The target is electron transfer flavoprotein subunit beta from Bacillaceae.

Target sequence: MNMIVLLSRTVSPEEELKVENGQISMNESSYIINPPDCIALEEALQLKELYGGTITVLMVGPHTGEKQLRTALAMGADKAVLMDIGDEKSNSSLVAKIIGAYISSLDYDLILAGDFSTDGATGQVGPRVATILNIPYLTNTIKIEQEKNKVSITRRSEFDVETYEGQFPLLVTIPQSLHVPRLVSIAGVIKAKKKEIDFNFVNSEKKSFEYAQNYSYAPLERTKHMIQGDNSTKVAHLAKIIKQELP

Starting minibinder: GTREITMQEFMNEIRALLENPELMNKVDFYPEGDEYYVEPASPLREPLTDDDKKDQVEYLKNLLAELEAQQ

Structure prediction before any mutation:
């Protein structure tokens, strides 16, 4: 199973803010992997343990995002990629375009993302990426099962638990409540130091994301569809959901 | 789960491992902020190479020196 995990970074909620010269400051030591994305990485690690394969972690951000990618490698990711945008502030649309352009030439089975960022509205990156790649996606995924060339996805919505069947490739978002992410061991840190990170500089000031070979502007109109995600699939599961939700 | 130990206990486990480096594939060390854990290594963990063991020795020596400086 070839997996890609979309990572972002955020300021640790436990980090004390420093006031210097009447201004609030943050240092690089305050950044952590965005907690929902860390949970998505834990799901990928568990899937690798069950089904084998590879995990590539992918981040869009400044070069200093290397520290968070090293943490992901130390947790057990196999490969890391940094799409370096320098000091430019990002948004979900820009980030999704960068990710989509990079991934579009890759061979992959599953893309995993967290469902939101603690310091911003980055939880839409996953669905936007799926639209750019023209692949199905499912949100709030709580279970992933593989049998041969079939995949079964179980998700939670406000009223029900829904089960979908399909095939790779697809994208899922993982709710933050699903896992407690594994700790990083010293042995993991040692192994991670020897892993290469693929750095790709991106000049977003000139909208350099437009690739001559594989423009994806037309697929953006399909962002709102889920995998087999017509309303009939949701209706078909209604009776099962009612039995599960009633005390 | 993982049982937290004191910083002094963690330092003692490092000292014990440095005296017997052959045990590096049997234990994992977790320095998590001001919390410390030592656990049996997962059987799913790939063994450390000889180069990885050398690097872990140097890492553990440096960490031990930092923790001793806090004492």
């Amino acid at each position: 199973m070839n997996m890609i995990v979309l990572l972002s970074r955020t300021v640790s909620p436990e980090e004390e803010l420093k006031v210097e010269n009447g201004q609030i400051s943050m240092n690089e030591s305050s950044y952590i992997i965005n907690p929902p994305d860390c949970i998505a990485l834990e799901e990928a690690l568990q899937l690798k343990e069950l089904y084998g394969g590879t995990i590539t972690v992918l981040m869009v951000g400044p070069h200093t995002g290397e520290k968070q990618l090293r943490t992901a490698l130390a947790m057990g990711a196999d490969k890391a990629v940094l799409m370096d945008i320098g000091d430019e502030k990002s948004n979900s649309s820009l980030v999704a375009k960068i990710i989509g352009a990079y991934i579009s030439s890759l061979d992959y089975d599953l893309i995993l993302a967290g469902d939101f960022s603690t310091d911003g509205a980055t939880g839409q990156v996953g669905p936007r990426v799926a639209t750019i790649l023209n692949i199905p996606y499912l949100t709030n995924t709580i279970k992933i099962e593989q049998e041969k060339n079939k995949v079964s996805i179980t998700r939670r919505s406000e009223f029900d638990v829904e089960t979908y069947e399909g095939q790779f490739p697809l994208l899922v978002t993982i709710p933050q409540s699903l896992h407690v992410p594994r700790l990083v061991s010293i042995a993991g840190v040692i192994k991670a130091k020897k892993k290469e990170i693929d750095f790709n500089f991106v000049n977003s000031e000139k909208k350099s994301f437009e690739y001559a070979q594989n423009y994806s502007y037309a697929p953006l109109e399909r962002t709102k569809h889920m995998i087999q995600g017509d309303n009939s699939t949701k209706v078909a599961h209604l009776a099962k959901i009612i039995k599960q939700e009633l005390p | 789960g993982t049982r937290e130990i004191t910083m002094q206990e963690f330092m003692n486990e490092i000292r014990a491992l440095l005296e017997n480096p052959e045990l590096m594939n049997k234990v994992d060390f977790y320095p998590e902020g001001d919390e410390y854990y030592v656990e049996p290594a997962s059987p799913l963990r790939e063994p450390l190479t000889d180069d990885d063991k050398k690097d872990q020795v140097e890492y553990l020596k440096n960490l031990l020196a930092e923790l001793e400086a806090q004492q």

None of these binders has been made or tested, so all structures and binding effects are computed predictions.

## Positions 56 and 59

Problem: What happens if the binder's third helix takes two mutations, Q to W at position 56 and Y to E at position 59?

Solution: The candidate is predicted to bind far worse than the starting design, which remains our template. There, binder Q56 and Y59 both lie against target I186 and I190, and Y59 also reaches target V189. The candidate cannot be placed reliably on the target. Tryptophan may crowd this hydrophobic patch, or glutamate may bring it an unwelcome charge, but the two effects cannot be separated.

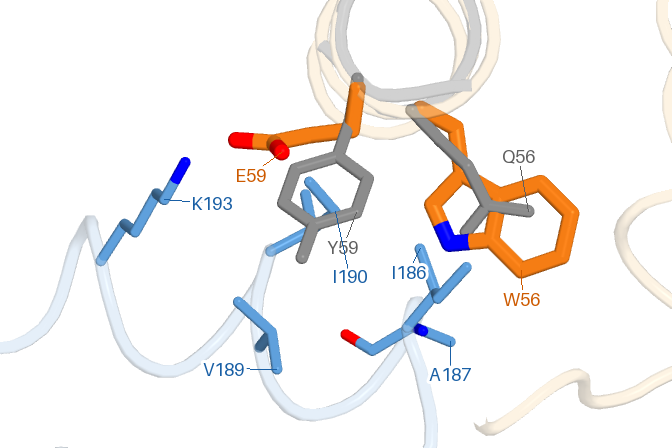
Q to W at position 56 and Y to E at position 59 are overlaid on the template near target I186, V189 and I190, with old side chains gray, new ones orange and target residues blue. Only one of the repeated predictions is pictured each time, with dashes for its possible hydrogen bonds; the text goes by what most predictions agree on, which may be fewer bonds.

## Positions 11 and 46

Problem: How does the binder respond to M to I at position 11, in its first helix, together with E to D at position 46, in a loop?

Solution: Predicted binding is about the same, and the template stays. Neither residue at position 11 makes a consistent contact. The binder shifts on the target, yet its D46 keeps the hydrogen bond that E46 makes to target K191. That bond uses the binder's backbone, which may be why a shorter side chain is tolerated.

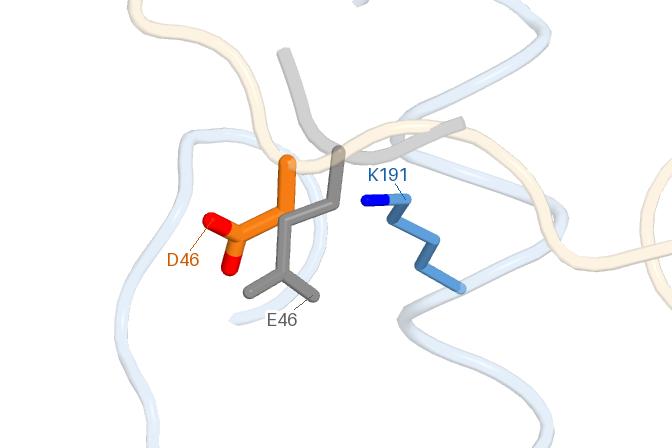
E to D at position 46 is shown beside target K191.

## Proline at position 29

Problem: What would you expect from F to P at position 29, in the binder's first strand?

Solution: This mutation is predicted to weaken binding greatly. Binder F29 rests against target I186 and shares a backbone-to-backbone hydrogen bond with it, whereas the proline candidate gives no dependable complex. Proline lacks a backbone NH and fits poorly in strands, so it probably disrupts this pairing. F29 stays for the next candidate.

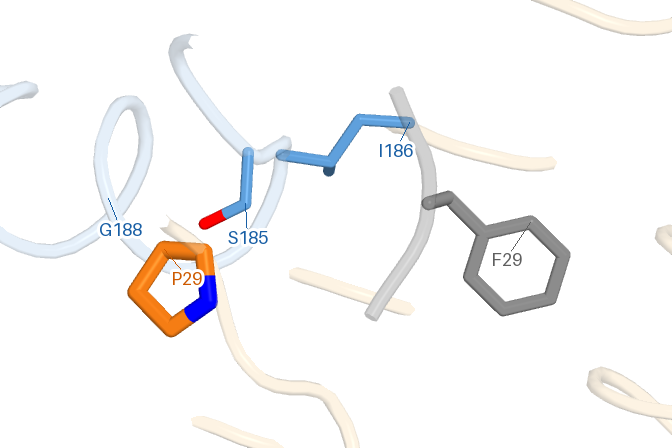
F to P at position 29 is overlaid on the template near target S185, I186 and G188.

## Isoleucine at position 48

Problem: What does L to I at position 48, in a binder loop, do?

Solution: The candidate is predicted to bind much worse and is set aside. Binder L48 sits against target A187 and K191, but with isoleucine the bound arrangement becomes uncertain. The two residues are alike in size and hydrophobicity, so shape is the likely cause: isoleucine branches closer to the backbone.

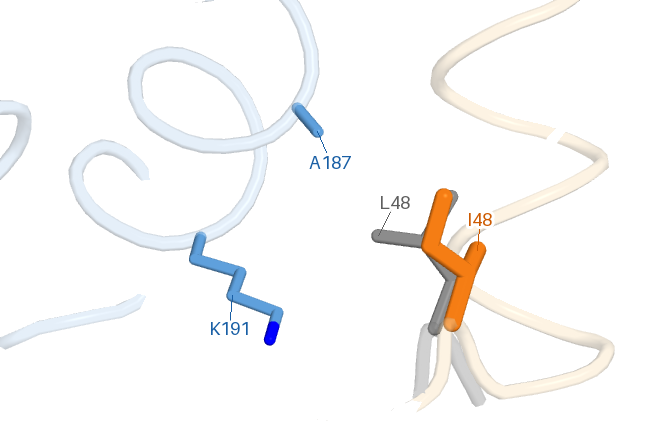
L to I at position 48 is overlaid on the template beside target A187 and K191.

## Histidine at position 30

Problem: How does Y to H at position 30, in the first strand, fare?

Solution: It is predicted to weaken binding sharply, so the template is unchanged. Binder Y30 lies along target L183, V184 and S185, while no trustworthy placement emerges with histidine. A smaller, more polar ring may cover this partly hydrophobic loop less well.

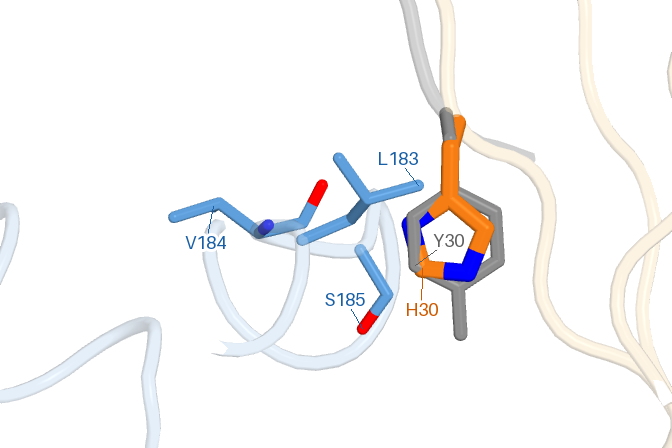
Y to H at position 30 is shown with target L183, V184 and S185.

## Positions 56 and 63

Problem: Suppose the third helix carries Q to T at position 56 and L to E at position 63. What follows?

Solution: The candidate is predicted to bind far worse, and neither mutation is kept. In the template, binder Q56 meets target I186 and I190, and binder L63 only grazes I186. The candidate's contacts cannot be assigned reliably. Threonine is shorter and less suited to a helix, and glutamate puts charge near a hydrophobic surface; either could be responsible.

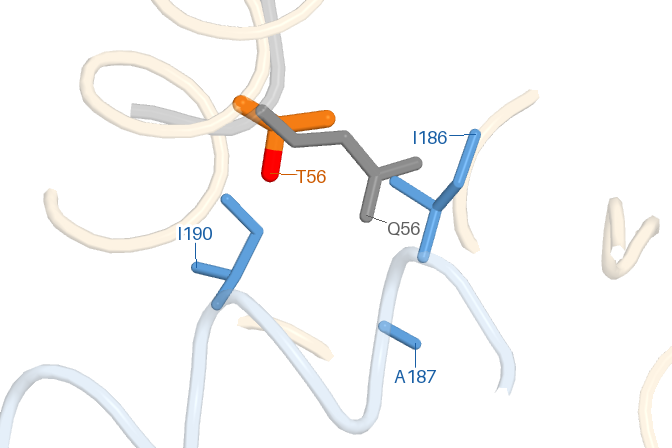
Q to T at position 56 is shown with target I186, A187 and I190.

## Arginine at position 30

Problem: What is the effect of Y to R at position 30, in the first strand?

Solution: With arginine, the design is predicted to bind much worse, so tyrosine stays. The fit of binder Y30 against target L183, V184 and S185 gives way to an ill-defined complex. Taken with histidine, this suggests that the site prefers a large, neutral ring to a more polar or charged group.

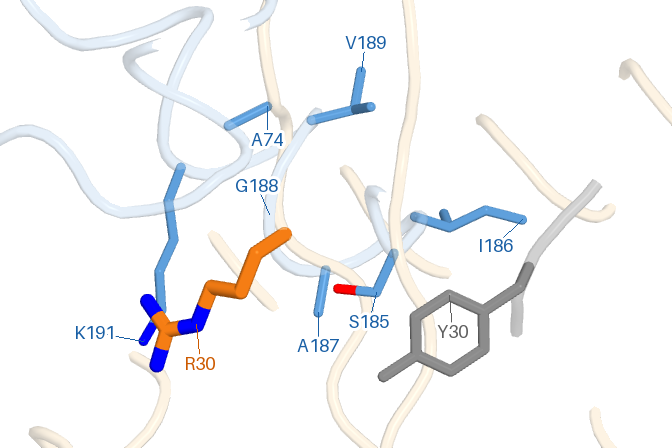
Y to R at position 30 is overlaid on the template, with target residues including A74, S185, I186 and K191.

## Tyrosine at position 48

Problem: How does the loop take L to Y at position 48?

Solution: The mutation is predicted to weaken binding severely and is dropped. Leucine contacts target A187 and K191, whereas the tyrosine candidate has no clear position on the target. A long, rigid ring may fit poorly where leucine can meet an alanine methyl group and the hydrocarbon part of a lysine.

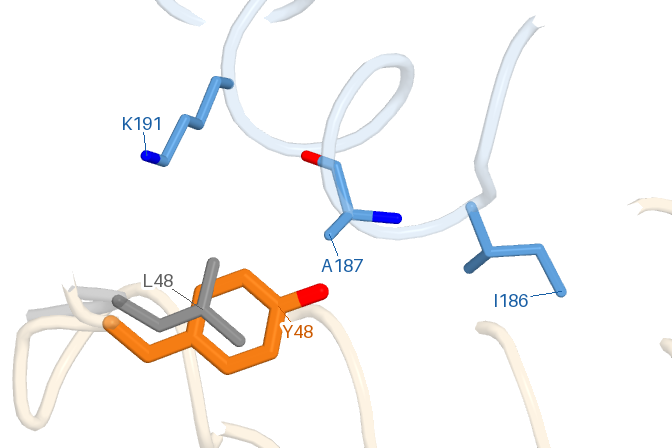
L to Y at position 48 is overlaid on the template near target I186, A187 and K191.

## Leucine at position 29

Problem: What comes of F to L at position 29, in the first strand?

Solution: This candidate is predicted to bind far better and becomes the template. Binder L29 keeps both the backbone hydrogen bond and the packing with target I186. Elsewhere, binder E46 now leans on target K191, and binder D52 loses touch with target I190. Leucine may fit beside I186 more comfortably than a ring does, although the contacts alone do not explain so large a gain.

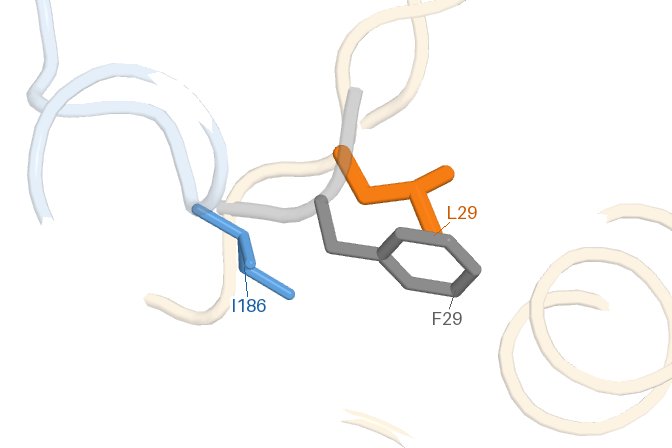
F to L at position 29 is shown beside target I186.

## Proline at position 48

Problem: On this new template, what does L to P at position 48 do?

Solution: Proline is predicted to weaken binding greatly, and leucine stays. Binder L48 meets target A187 and K191, but no credible complex is found after the mutation. Proline has less reach and restricts the backbone, so it may reshape the loop as well as remove packing.

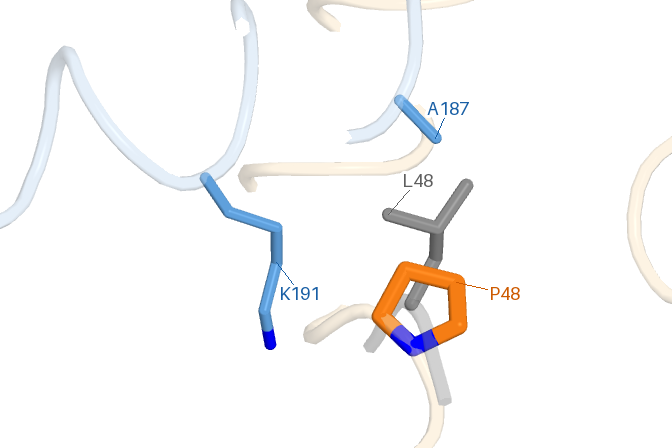
L to P at position 48 is overlaid on the template beside target A187 and K191.

## Methionine 17 with tyrosine 44

Problem: What if L to M at position 17, in the first helix, accompanies L to Y at position 44, in the loop?

Solution: The candidate is predicted to bind much worse, leaving the template as it is. Binder L17 has no consistent target contact, and binder L44 rests against target E49. The candidate's placement is too uncertain to show new contacts, so neither the cause nor the mutation responsible is clear.

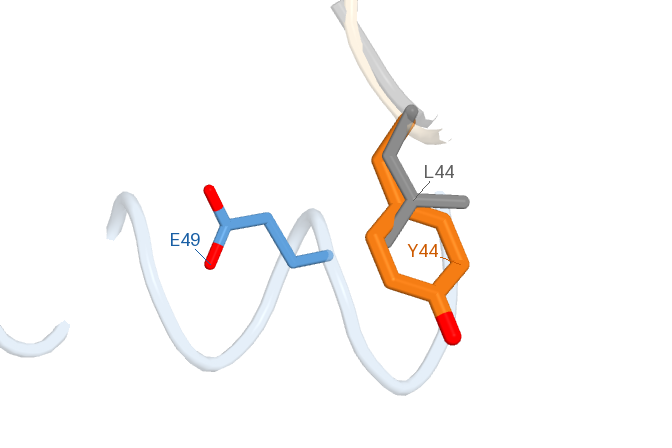
L to Y at position 44 is overlaid on the template near target E49.

## Tyrosine 48 with leucine 29

Problem: How does L to Y at position 48 fare now that the binder carries L29?

Solution: Again it is predicted to weaken binding greatly, and it is not kept. This time the contacts can be read. Binder Y48 reaches target A187 but lacks leucine's contact with target K191, and binder E46 also stops packing against that lysine. Binder Y59 gains a contact with target V189, apparently too little to compensate. The pattern suggests that leucine helps seat the loop against K191.

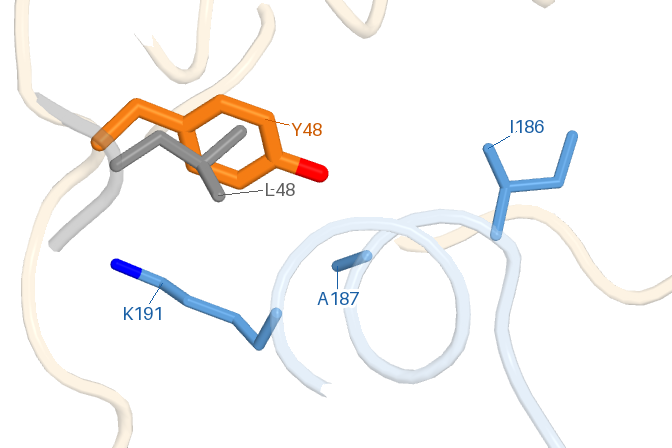
L to Y at position 48 is shown near target I186, A187 and K191, with the template overlaid on the candidate.

## Position 2

Problem: What happens with T to L at position 2, in a loop at the binder's N terminus?

Solution: The mutation is predicted to strengthen binding and joins the template. Binder T2 makes no lasting contact, while L2 just brushes target L183. A nonpolar side chain may add some hydrophobic cover there, though so light a touch is only a tentative explanation.

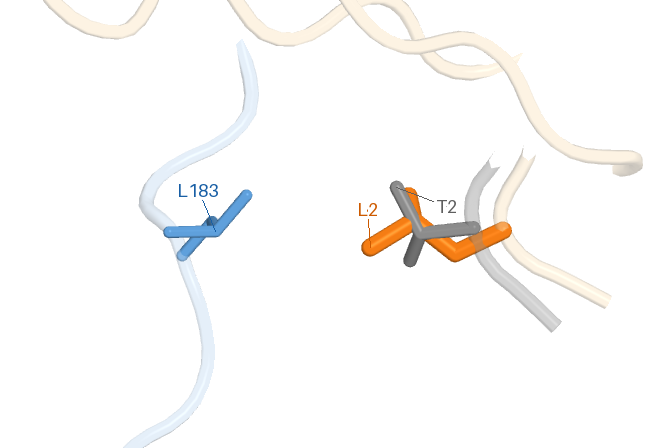
T to L at position 2 is shown beside target L183.

## Glutamine 17 with tyrosine 44

Problem: What do you expect from L to Q at position 17, in the first helix, combined with L to Y at position 44, in the loop?

Solution: The candidate is predicted to bind better, and both mutations are carried forward. Position 17 still has no consistent contact, and binder Y44 lies against target E49 as leucine does. New packing appears between binder R45 and target A187, and between binder D52 and target K191, suggesting that the loop settles differently. Neither mutation can take the credit alone. The same tyrosine fares much worse alongside binder M17 and T2, so the surrounding sequence seems to matter.

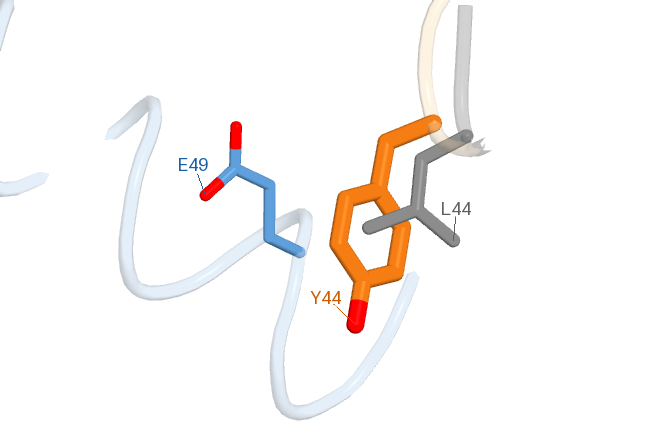
L to Y at position 44 is shown beside target E49.

## Positions 29 and 44

Problem: What results from L to E at position 29, in the first strand, together with Y to N at position 44, in the loop?

Solution: Together they are predicted to weaken binding sharply, and the template stands. Binder L29 contacts target I186 and binder Y44 contacts target E49, but the candidate has no reliable bound arrangement. Burying a charge against isoleucine is probably costly, and asparagine offers less surface than tyrosine, though their separate effects are unknown.

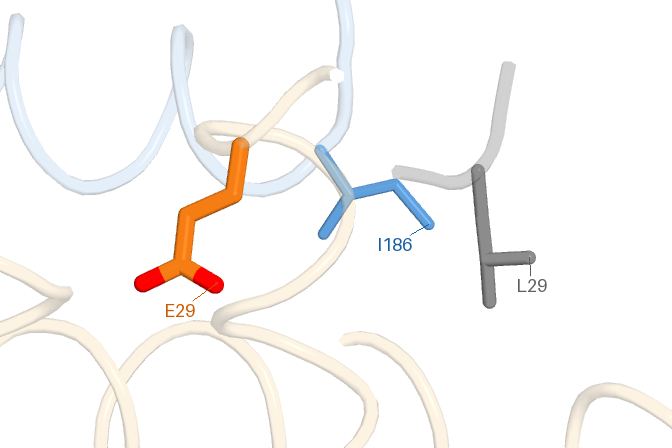
L to E at position 29 is overlaid on the template near target I186.

## What the target wants

The best design is predicted to bind far better than the start, with a confidently modelled interface. It carries T to L at position 2, L to Q at position 17, F to L at position 29 and L to Y at position 44.

Final minibinder: GLREITMQEFMNEIRAQLENPELMNKVDLYPEGDEYYVEPASPYREPLTDDDKKDQVEYLKNLLAELEAQQ

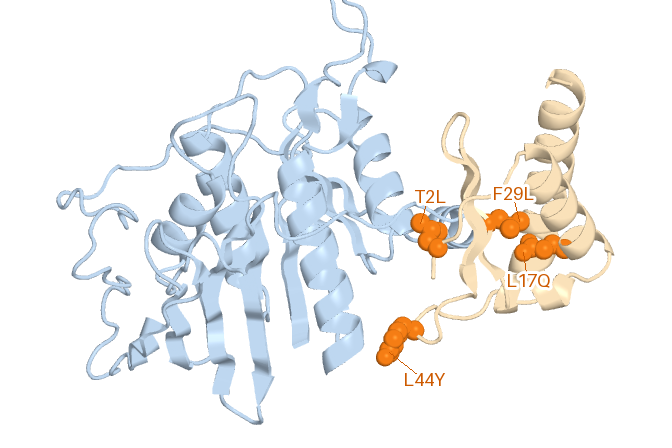
The final complex shows the target in pale blue and the binder in pale orange, with side chains that differ from the start as orange spheres.

The predictions favor a binder that covers the target from L183 to K194. In the binder's first strand, they favor leucine at position 29, with its backbone bonded to target I186, and tyrosine at position 30 along target L183 to S185. In the loop, they favor leucine at position 48 against target A187 and K191. Binder Q56, Y59 and L60 gather around target I186, with the first two also covering I190. Binder D52 and D55 form salt bridges with target K194, and D52 another with K191, although no candidate varies these acids. Leucine at position 2 and the pair Q17 and Y44 add further predicted gains.

The predictions disfavor proline at position 29, histidine or arginine at 30, and isoleucine, proline or tyrosine at 48. They also disfavor every candidate that introduces glutamate near target I186, at binder position 29, 59 or 63, though each has a second mutation. Overall, they favor closely fitting, uncharged side chains around the target's I186, with acidic residues facing its lysines.